# Nanobody variants against PhnH

The target was the phosphonate C-P lyase system protein PhnH from Alphaproteobacteria.

Target sequence: MDIGLDGGFADPVLQAQGSFRAIMDALANPGTPRQLVTPPSLHSSLPPGLASILLTLADHDTGLWLDDTLRADAGVLDFVNFHTGAGVVQEPGRAVFAFATGAAHLPRLDQFNLGTQEYPDRSTTIVLAVPALTGGERLITRGPGIKGHGHISPIGLLRDFVAQWSANRDLFPRGIDLLLVADGEVMGLPRSTRIEEGH

Starting nanobody, numbered sequentially along the chain: QVKLEESGGGLVQAGGSLRLSCAASGRTSSIILMGWFRQTPGKERELVAAINWRRGLTHYADSVKGRFTISRDNAKSTVYLQMNSLKPEDTAVYYCAALQKSVSELYWGPGTQVTVSS

Backbone model:
């Protein structure tokens, strides 16, 4: 079997290790971009950064929600099945991980699995591809992993993002978490991160 | 939901060794990754080592590769960090962290101080 020609990691052990670092660093330091190790070749509409995160985190016990672009691509479905064995779910509320190629393809945050008071960890982590992690409207961040305050300026966030995120934060310890991905980098926005309009 | 308890920190002379332990309790069945971070005052937390819970794959920061070894005991839901050939620059608070399947947020232990005297 030639893993390199099917869009997976060329050396799954070594390259998965690099993506572990990026994902854990991004979660430990919310709002800071970290470099992913991306697969060398893809024959589908799945962006390489999303593929990297999927290969690192998903397995056969994982329910995946895929946006319409990804779900319509048989190559993506074959990739998911071959490399992870994860089941694809139709409803956002059943997702462990949700993958979207752009904010226009993502439902509102409250449509995903928000978890419960008893099981807040049974919530969705959304992995959203965006055009860029910087260069957009400035937002102010606060919370665990942020000394004082920070700022982020991603391009291509969801409509009414600050309002949706504020509502999500008010559910704590319930809610969803967000990973933003662009150009082989990842930025983590855990549910505990406060986000406000910049002034 | 996941509680992490670290042990094994302390004061050691340069060239010495320490073994850190981190026991996870509570809802441990969905842990994907566990690892160790360290932090000095005024700096961001630095990933030191990580282990994939199911596959046993490991990752090390370049600064510790060859000197530190991460390992796990899945039956005890415990991860260990064997730290050999310690240097003064290894002085930091070491934090255990765990990532669960459905949460992108890391769960953190309270931290344990490691001090390496020259």
């Amino acid at each position: 079997m030639d893993i390199g020609l099917d869009g997976g990691f060329a050396d799954p052990v070594l390259q998965a290790q690099g993506s572990f670092r990026a994902i854990m660093d991004a979660l430990a330091n919310p709002g800071t971009p970290r470099q992913l190790v991306t697969p060398p070749s893809l024959h589908s509409s799945l962006p390489p950064g999303l593929a990297s995160i999927l290969l690192t985190l998903a397995d056969h016990d994982t329910g995946l929600w895929l946006d319409d672009t990804l779900r319509a691509d048989a190559g993506v479905l074959d990739f998911v099945n071959f490399h992870t064995g994860a089941g694809v779910v139709q409803e956002p509320g059943r997702a462990v991980f949700a993958f979207a190629t752009g904010a226009a393809h993502l439902p509102r945050l409250d449509q995903f699995n928000l978890g419960t008071q008893e099981y807040p960890d049974r919530s969705t982590t959304i992995v959203l591809a965006v055009p860029a992690l910087t260069g957009g409207e400035r937002l102010i961040t606060r919370g665990p992993g942020i000394k004082g305050h920070g700022h982020i300026s991603p391009i291509g966030l969801l409509r009414d993002f600050v309002a949706q995120w504020s509502a999500n934060r008010d559910l704590f310890p319930r809610g969803i978490d967000l990973l933003l991905v662009a150009d082989g980098e990842v930025m983590g926005l855990p549910r505990s991160t406060r986000i406000e309009e910049g002034h | 939901q996941v509680k992490l308890e670290e042990s094994g920190g302390g004061l050691v002379q340069a060239g010495g060794s320490l073994r850190l332990s981190c026991a996870a309790s509570g809802r441990t069945s969905s842990i994907i990754l566990m690892g160790w971070f360290r932090q000095t005052p005024g700096k961001e937390r630095e990933l030191v080592a990580a282990i994939n819970w199911r596959r046993g794959l490991t990752h090390y920061a370049d600064s510790v590769k060859g000197r530190f070894t991460i390992s796990r005991d899945n039956a005890k839901s415990t991860v260990y960090l064997q730290m050999n050939s310690l240097k003064p620059e290894d002085t930091a608070v070491y934090y255990c962290a765990a990532l669960q399947k459905s949460v992108s947020e890391l769960y953190w232990g309270p931290g344990t101080q490691v001090t390496v005297s020259s």

All structures and binding changes described here were computed, and none was measured in the lab.

## CDR2 and CDR3 at the charged surface

The first variant combined T58K, H59D, K101R and V103P, and was expected to be a much stronger binder than the start. In CDR2, the new Asp59 formed a salt bridge with target Arg21, while positions 58 and 59 lost their hydrogen bonds to target Gln17 and binder Arg55 gained one. In CDR3, Arg101 kept the lysine's salt bridge to the target's own Asp59 and also reached Asp61, and Pro103 added contact with target Arg191. Better charge pairing plausibly helped, though no single change could be credited. This variant became the reference, the design carried forward.

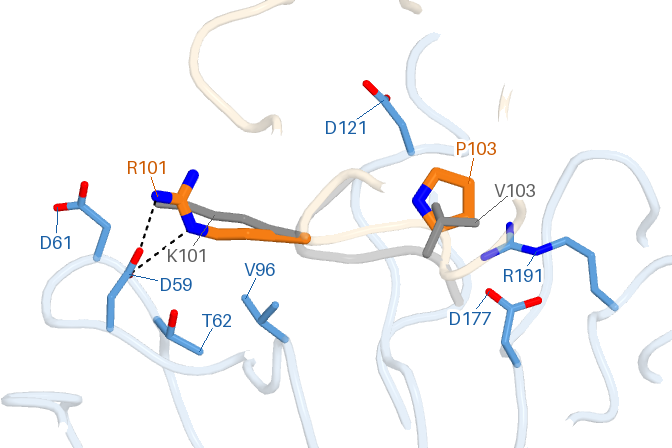
K101R and V103P near target Asp59, Asp61, Asp121 and Arg191, with old side chains gray, new ones orange and target residues blue. These views use one predicted model apiece and draw its polar contacts as dashes; a bond that most other predictions lack is treated as absent in the text.

Predicted binding was greatly reduced by R54S together with the reversions K58T, R101K and P103V. Ser54 lost the arginine's salt bridge to target Asp59, Val103 lost target Arg191, and binder Arg55 let go of target Gln17. Lys101 still paired with target Asp59 and Asp61, so those bridges did not require arginine.

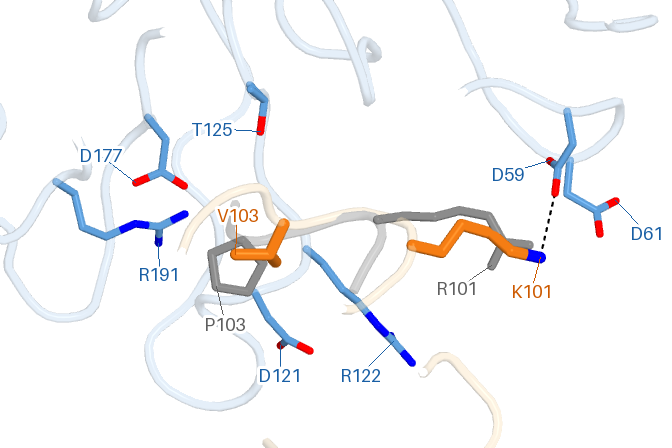
R101K and P103V beside target Asp59, Asp61, Asp121 and Arg191.

R54S alone was predicted to diminish binding. Arg54 had lain against target Asp59 and paired with its charge, whereas the short, neutral serine hardly reached it. Binder Arg55 again lost target Gln17. The drop was smaller than in the previous variant, suggesting that the reversions had carried a cost of their own.

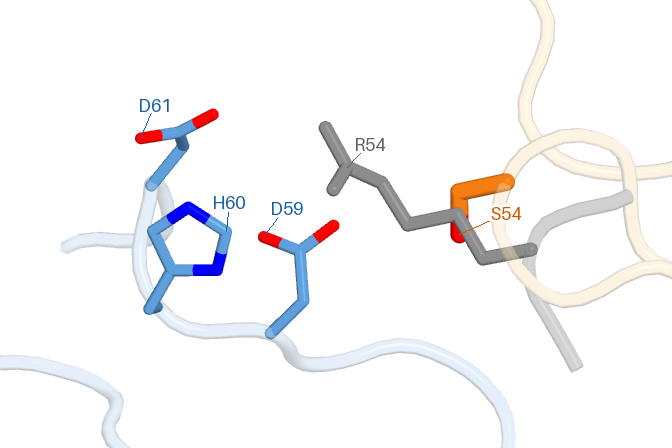
R54S beside target Asp59, His60 and Asp61.

## The leucines around target Met24

L33R in CDR1 was expected to reduce affinity sharply. Leu33 had rested on target Phe20 and Met24, a nonpolar helix face, and with arginine no reliable complex was predicted. Burying a long, charged side chain there was probably costly.

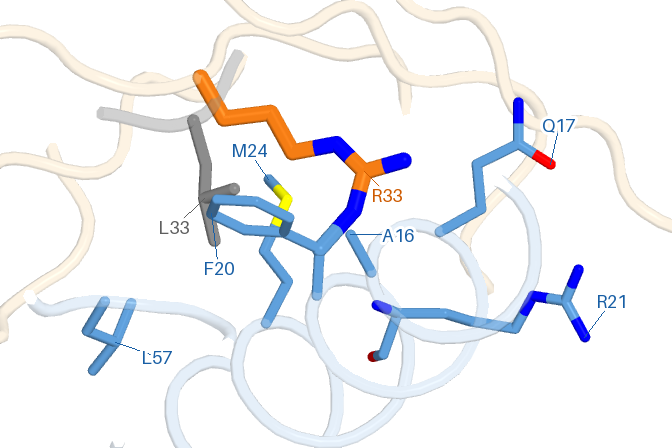
L33R among target Phe20, Arg21 and Met24.

With L99I in CDR3, the nanobody was expected to be a weaker binder. Leu99 had touched target Leu27, but isoleucine met Met24 instead, and binder Arg55 lost its packing against target Gln17. The two side chains are isomers, so the position of the branch seemed to matter even with hydrophobicity preserved.

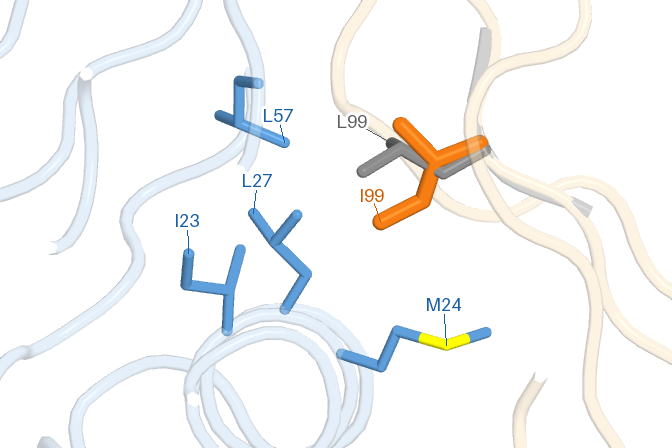
L99I near target Met24 and Leu27.

L106A greatly reduced predicted binding. Leu106 had spanned target Met24, Leu27 and Ala28, and the alanine variant could not be placed with confidence. A lone methyl group probably left too much of that nonpolar patch uncovered.

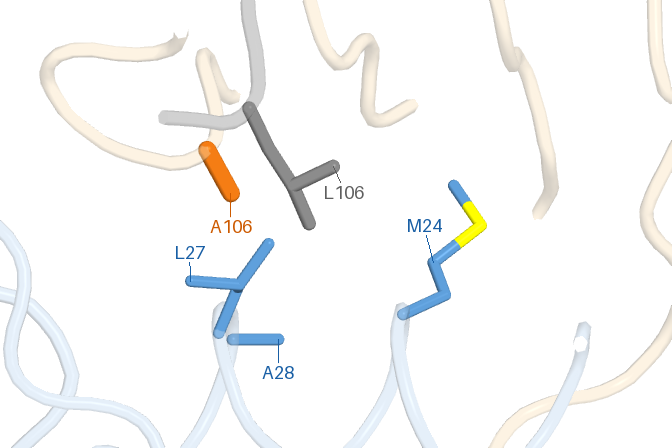
L106A facing target Met24, Leu27 and Ala28.

## The loops around target Asp59 and Val96

R101Y was predicted to diminish binding greatly. Tyrosine found packing against target Thr62, Val96 and Phe97, but gave up the salt bridges to Asp59 and Asp61. Aromatic contact apparently could not replace a positive charge beside this acidic patch.

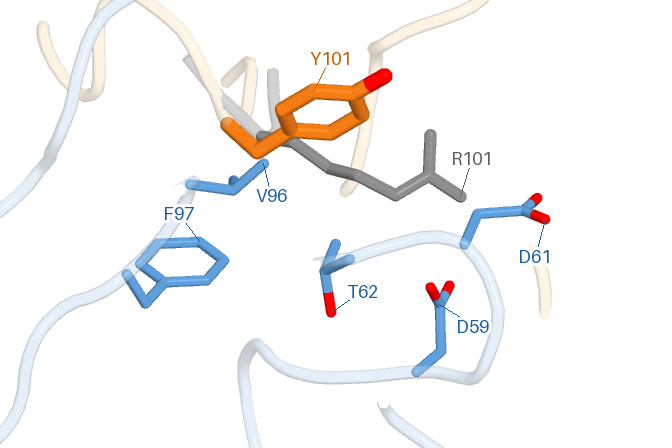
R101Y with target Asp59, Asp61, Thr62, Val96 and Phe97.

S102T was expected to enhance affinity, and it joined the reference. Thr102 kept the serine's hydrogen bond to the backbone of target Asp121 but lost the hydrogen bonding to Ser123. Both it and binder Arg101 now lay against target Val96. Threonine's extra methyl group may have supplied packing worth more than the lost polar contacts.

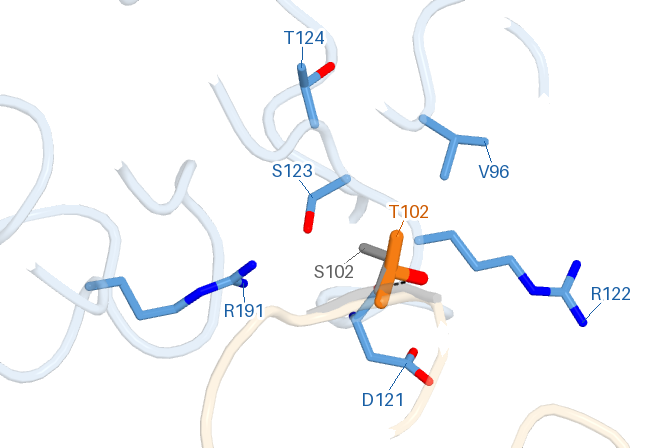
S102T near target Val96, Asp121 and Ser123.

Made in this new reference, R54S was expected to give a much weaker binder. Serine again lost the salt bridge to target Asp59 and made no lasting contact of its own. Added packing elsewhere, including binder Thr102 against target Ser123, did not compensate. Arginine was thus favored at position 54 in both backgrounds.

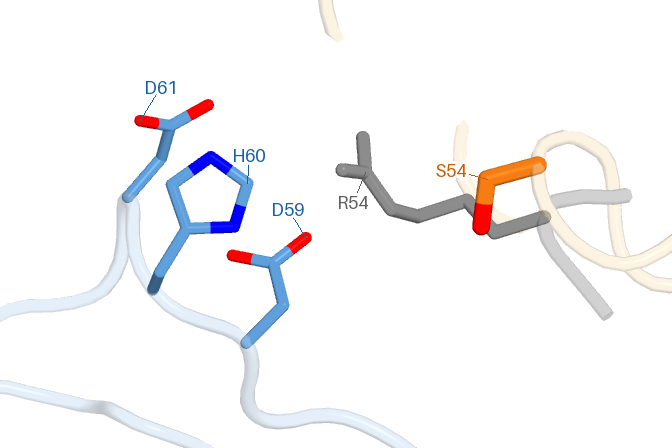
R54S next to target Asp59, His60 and Asp61.

W53R, D59H, R101K and T102S together were predicted to diminish binding severely. Trp53 had made no stable contact, but the other changes removed the binder's acidic partner for target Arg21 and replaced the residues lying against target Val96. No dependable complex emerged, and the loss could not be assigned to one change.

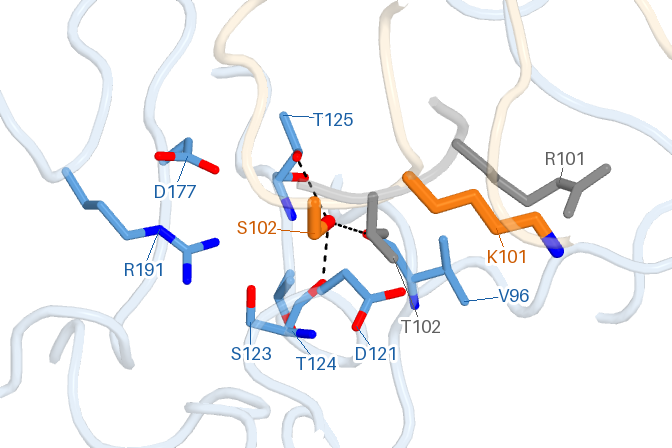
T102S and R101K near target Val96, Asp121 and Ser123.

## The Phe20 helix and the Asp177 region of the target

I51L in CDR2 was predicted to boost binding and was carried into the reference. Isoleucine and leucine both only grazed target Phe20, and binder Leu57 lost its contact with target Gln17. The contacts did not explain the gain, although a subtle shift in how CDR2 was supported is possible.

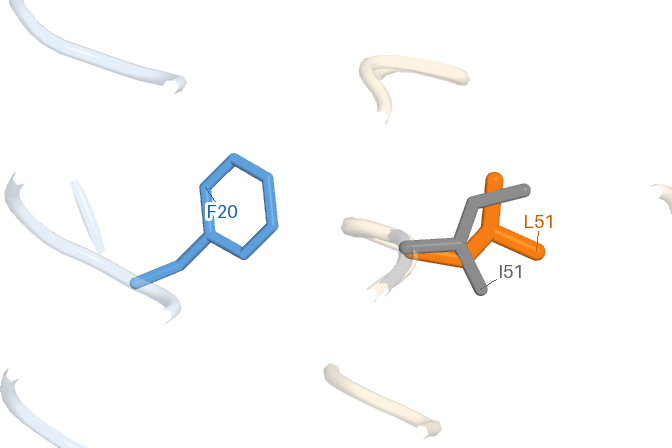
I51L beside target Phe20.

E105Q left predicted binding essentially unchanged, so the reference kept Glu105. The glutamate had touched target Pro190 and hydrogen-bonded to Ser192, but it also sat near the negative charge of target Asp177. Glutamine only brushed Pro190 and Ser192. Relief of the repulsion may have offset the weaker contacts.

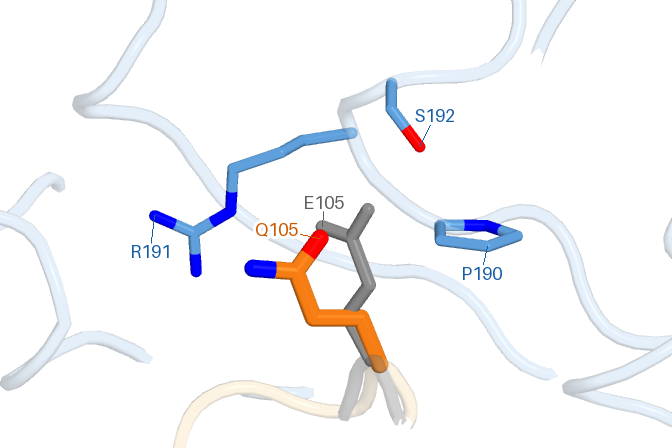
E105Q beside target Pro190, Arg191 and Ser192.

The L33Y variant was expected to be a far weaker binder. Tyrosine, like arginine earlier, gave no trustworthy complex in place of the leucine on target Phe20 and Met24. Because tyrosine is uncharged, charge alone could not explain both results. The site more likely needed a compact, nonpolar side chain.

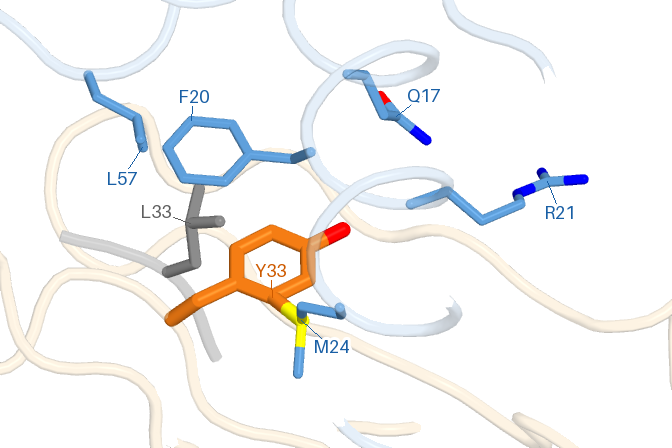
L33Y among target Phe20, Arg21 and Met24.

Combining L51F, L57F, A97P and S104D was expected to reduce affinity greatly. No convincing binding arrangement was found, so only the old contacts offered clues. Binder Ser104 had fitted against target Leu27, Thr125 and Asp177, hydrogen-bonding to Thr125, and an aspartate there would probably be repelled by Asp177. Proline at the base of CDR3 or the bulkier rings in CDR2 could also have contributed.

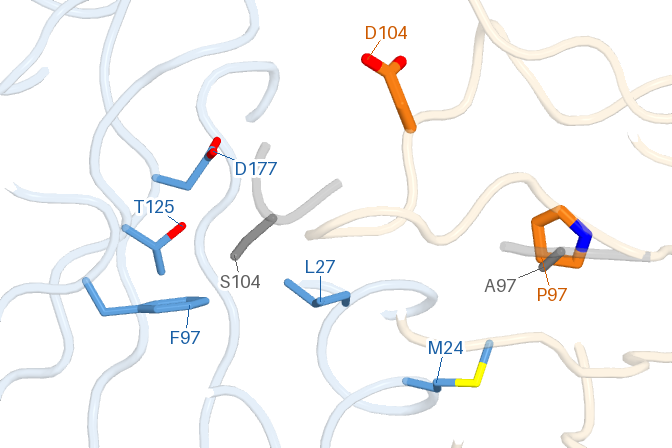
S104D and A97P laid onto the earlier design's pose, near target Met24, Leu27, Thr125 and Asp177.

With D59H, Q100D, P103L and E105Y, predicted binding was sharply reduced. The variant's position on the target was uncertain. In the reference, binder Asp59 had paired with target Arg21, Pro103 had rested on target Asp121, and Glu105 had bonded to target Ser192, while Gln100 made no consistent contact. Losing the salt bridge was one plausible cause among several.

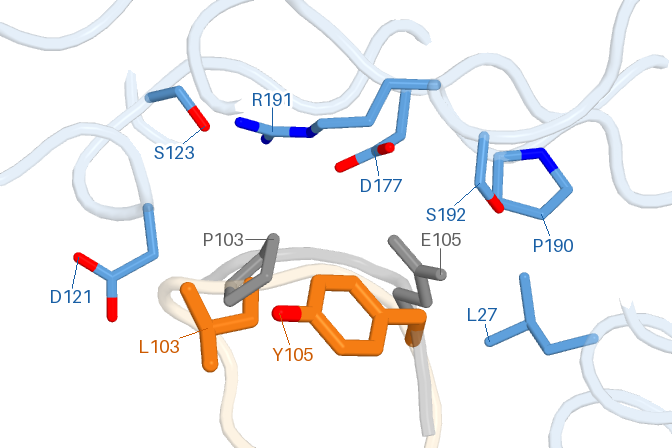
P103L and E105Y laid onto the earlier design's pose, near target Asp121, Asp177, Pro190 and Ser192.

L57M made no appreciable difference to predicted binding and was not kept. Binder Leu57 had leaned on target Phe20, whereas methionine lay along Val13, Ala16 and Gln17. One set of packing contacts apparently substituted for the other, so touching more residues brought no advantage.

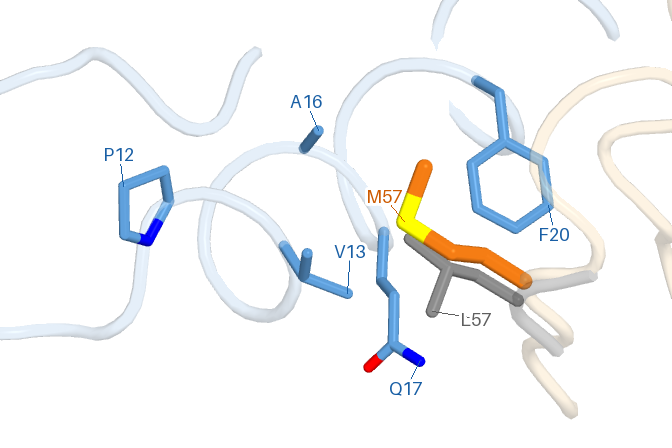
L57M along target Val13, Ala16, Gln17 and Phe20.

R55N, L57E, D59Q and E105K were together predicted to diminish binding greatly. They put a charge where binder Leu57 had met target Phe20, neutralized the partner of target Arg21 and reversed the charge near target Ser192. Binder Arg55 had made only glancing contacts in this reference. Without a reliable complex, these effects could not be separated.

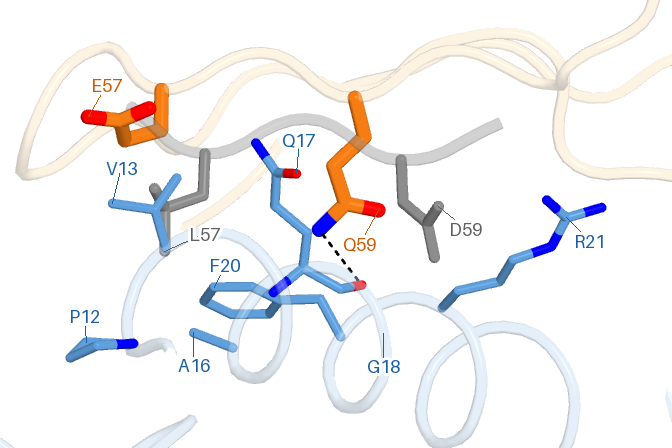
D59Q and L57E near target Gln17, Phe20 and Arg21.

## The whole interface

The best design carried I51L, T58K, H59D, K101R, S102T and V103P. It was expected to be a much stronger binder than the start, and its interface was predicted with confidence.

Final sequence: QVKLEESGGGLVQAGGSLRLSCAASGRTSSIILMGWFRQTPGKERELVAALNWRRGLKDYADSVKGRFTISRDNAKSTVYLQMNSLKPEDTAVYYCAALQRTPSELYWGPGTQVTVSS

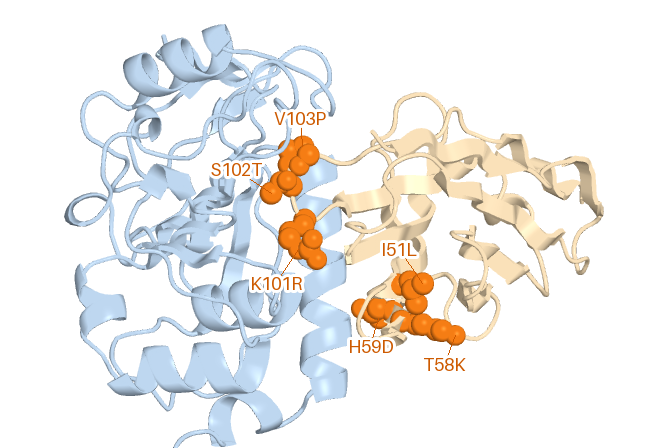
The final complex, with the target pale blue, the binder pale orange and side chains that differ from the start as orange spheres.

The predictions favored a closely fitted nonpolar center, with binder leucines at 33, 99 and 106 covering target Phe20, Met24, Leu27 and Ala28. Around it they favored complementary charges: Arg54 and a positive residue at 101 facing the acidic patch at target Asp59, and probably an aspartate at binder position 59 facing target Arg21, although that position was never changed alone. Threonine was preferred to serine at binder position 102, and leucine to isoleucine at 51. Met57 and Gln105 were tolerated in the binder.

The predictions argued against large polar or charged side chains at binder position 33, isoleucine at 99, a small residue at 106, and loss of the positive charge at 54 or 101. Acidic residues at 57 and 104 also looked unfavorable, but that evidence came only from combined changes.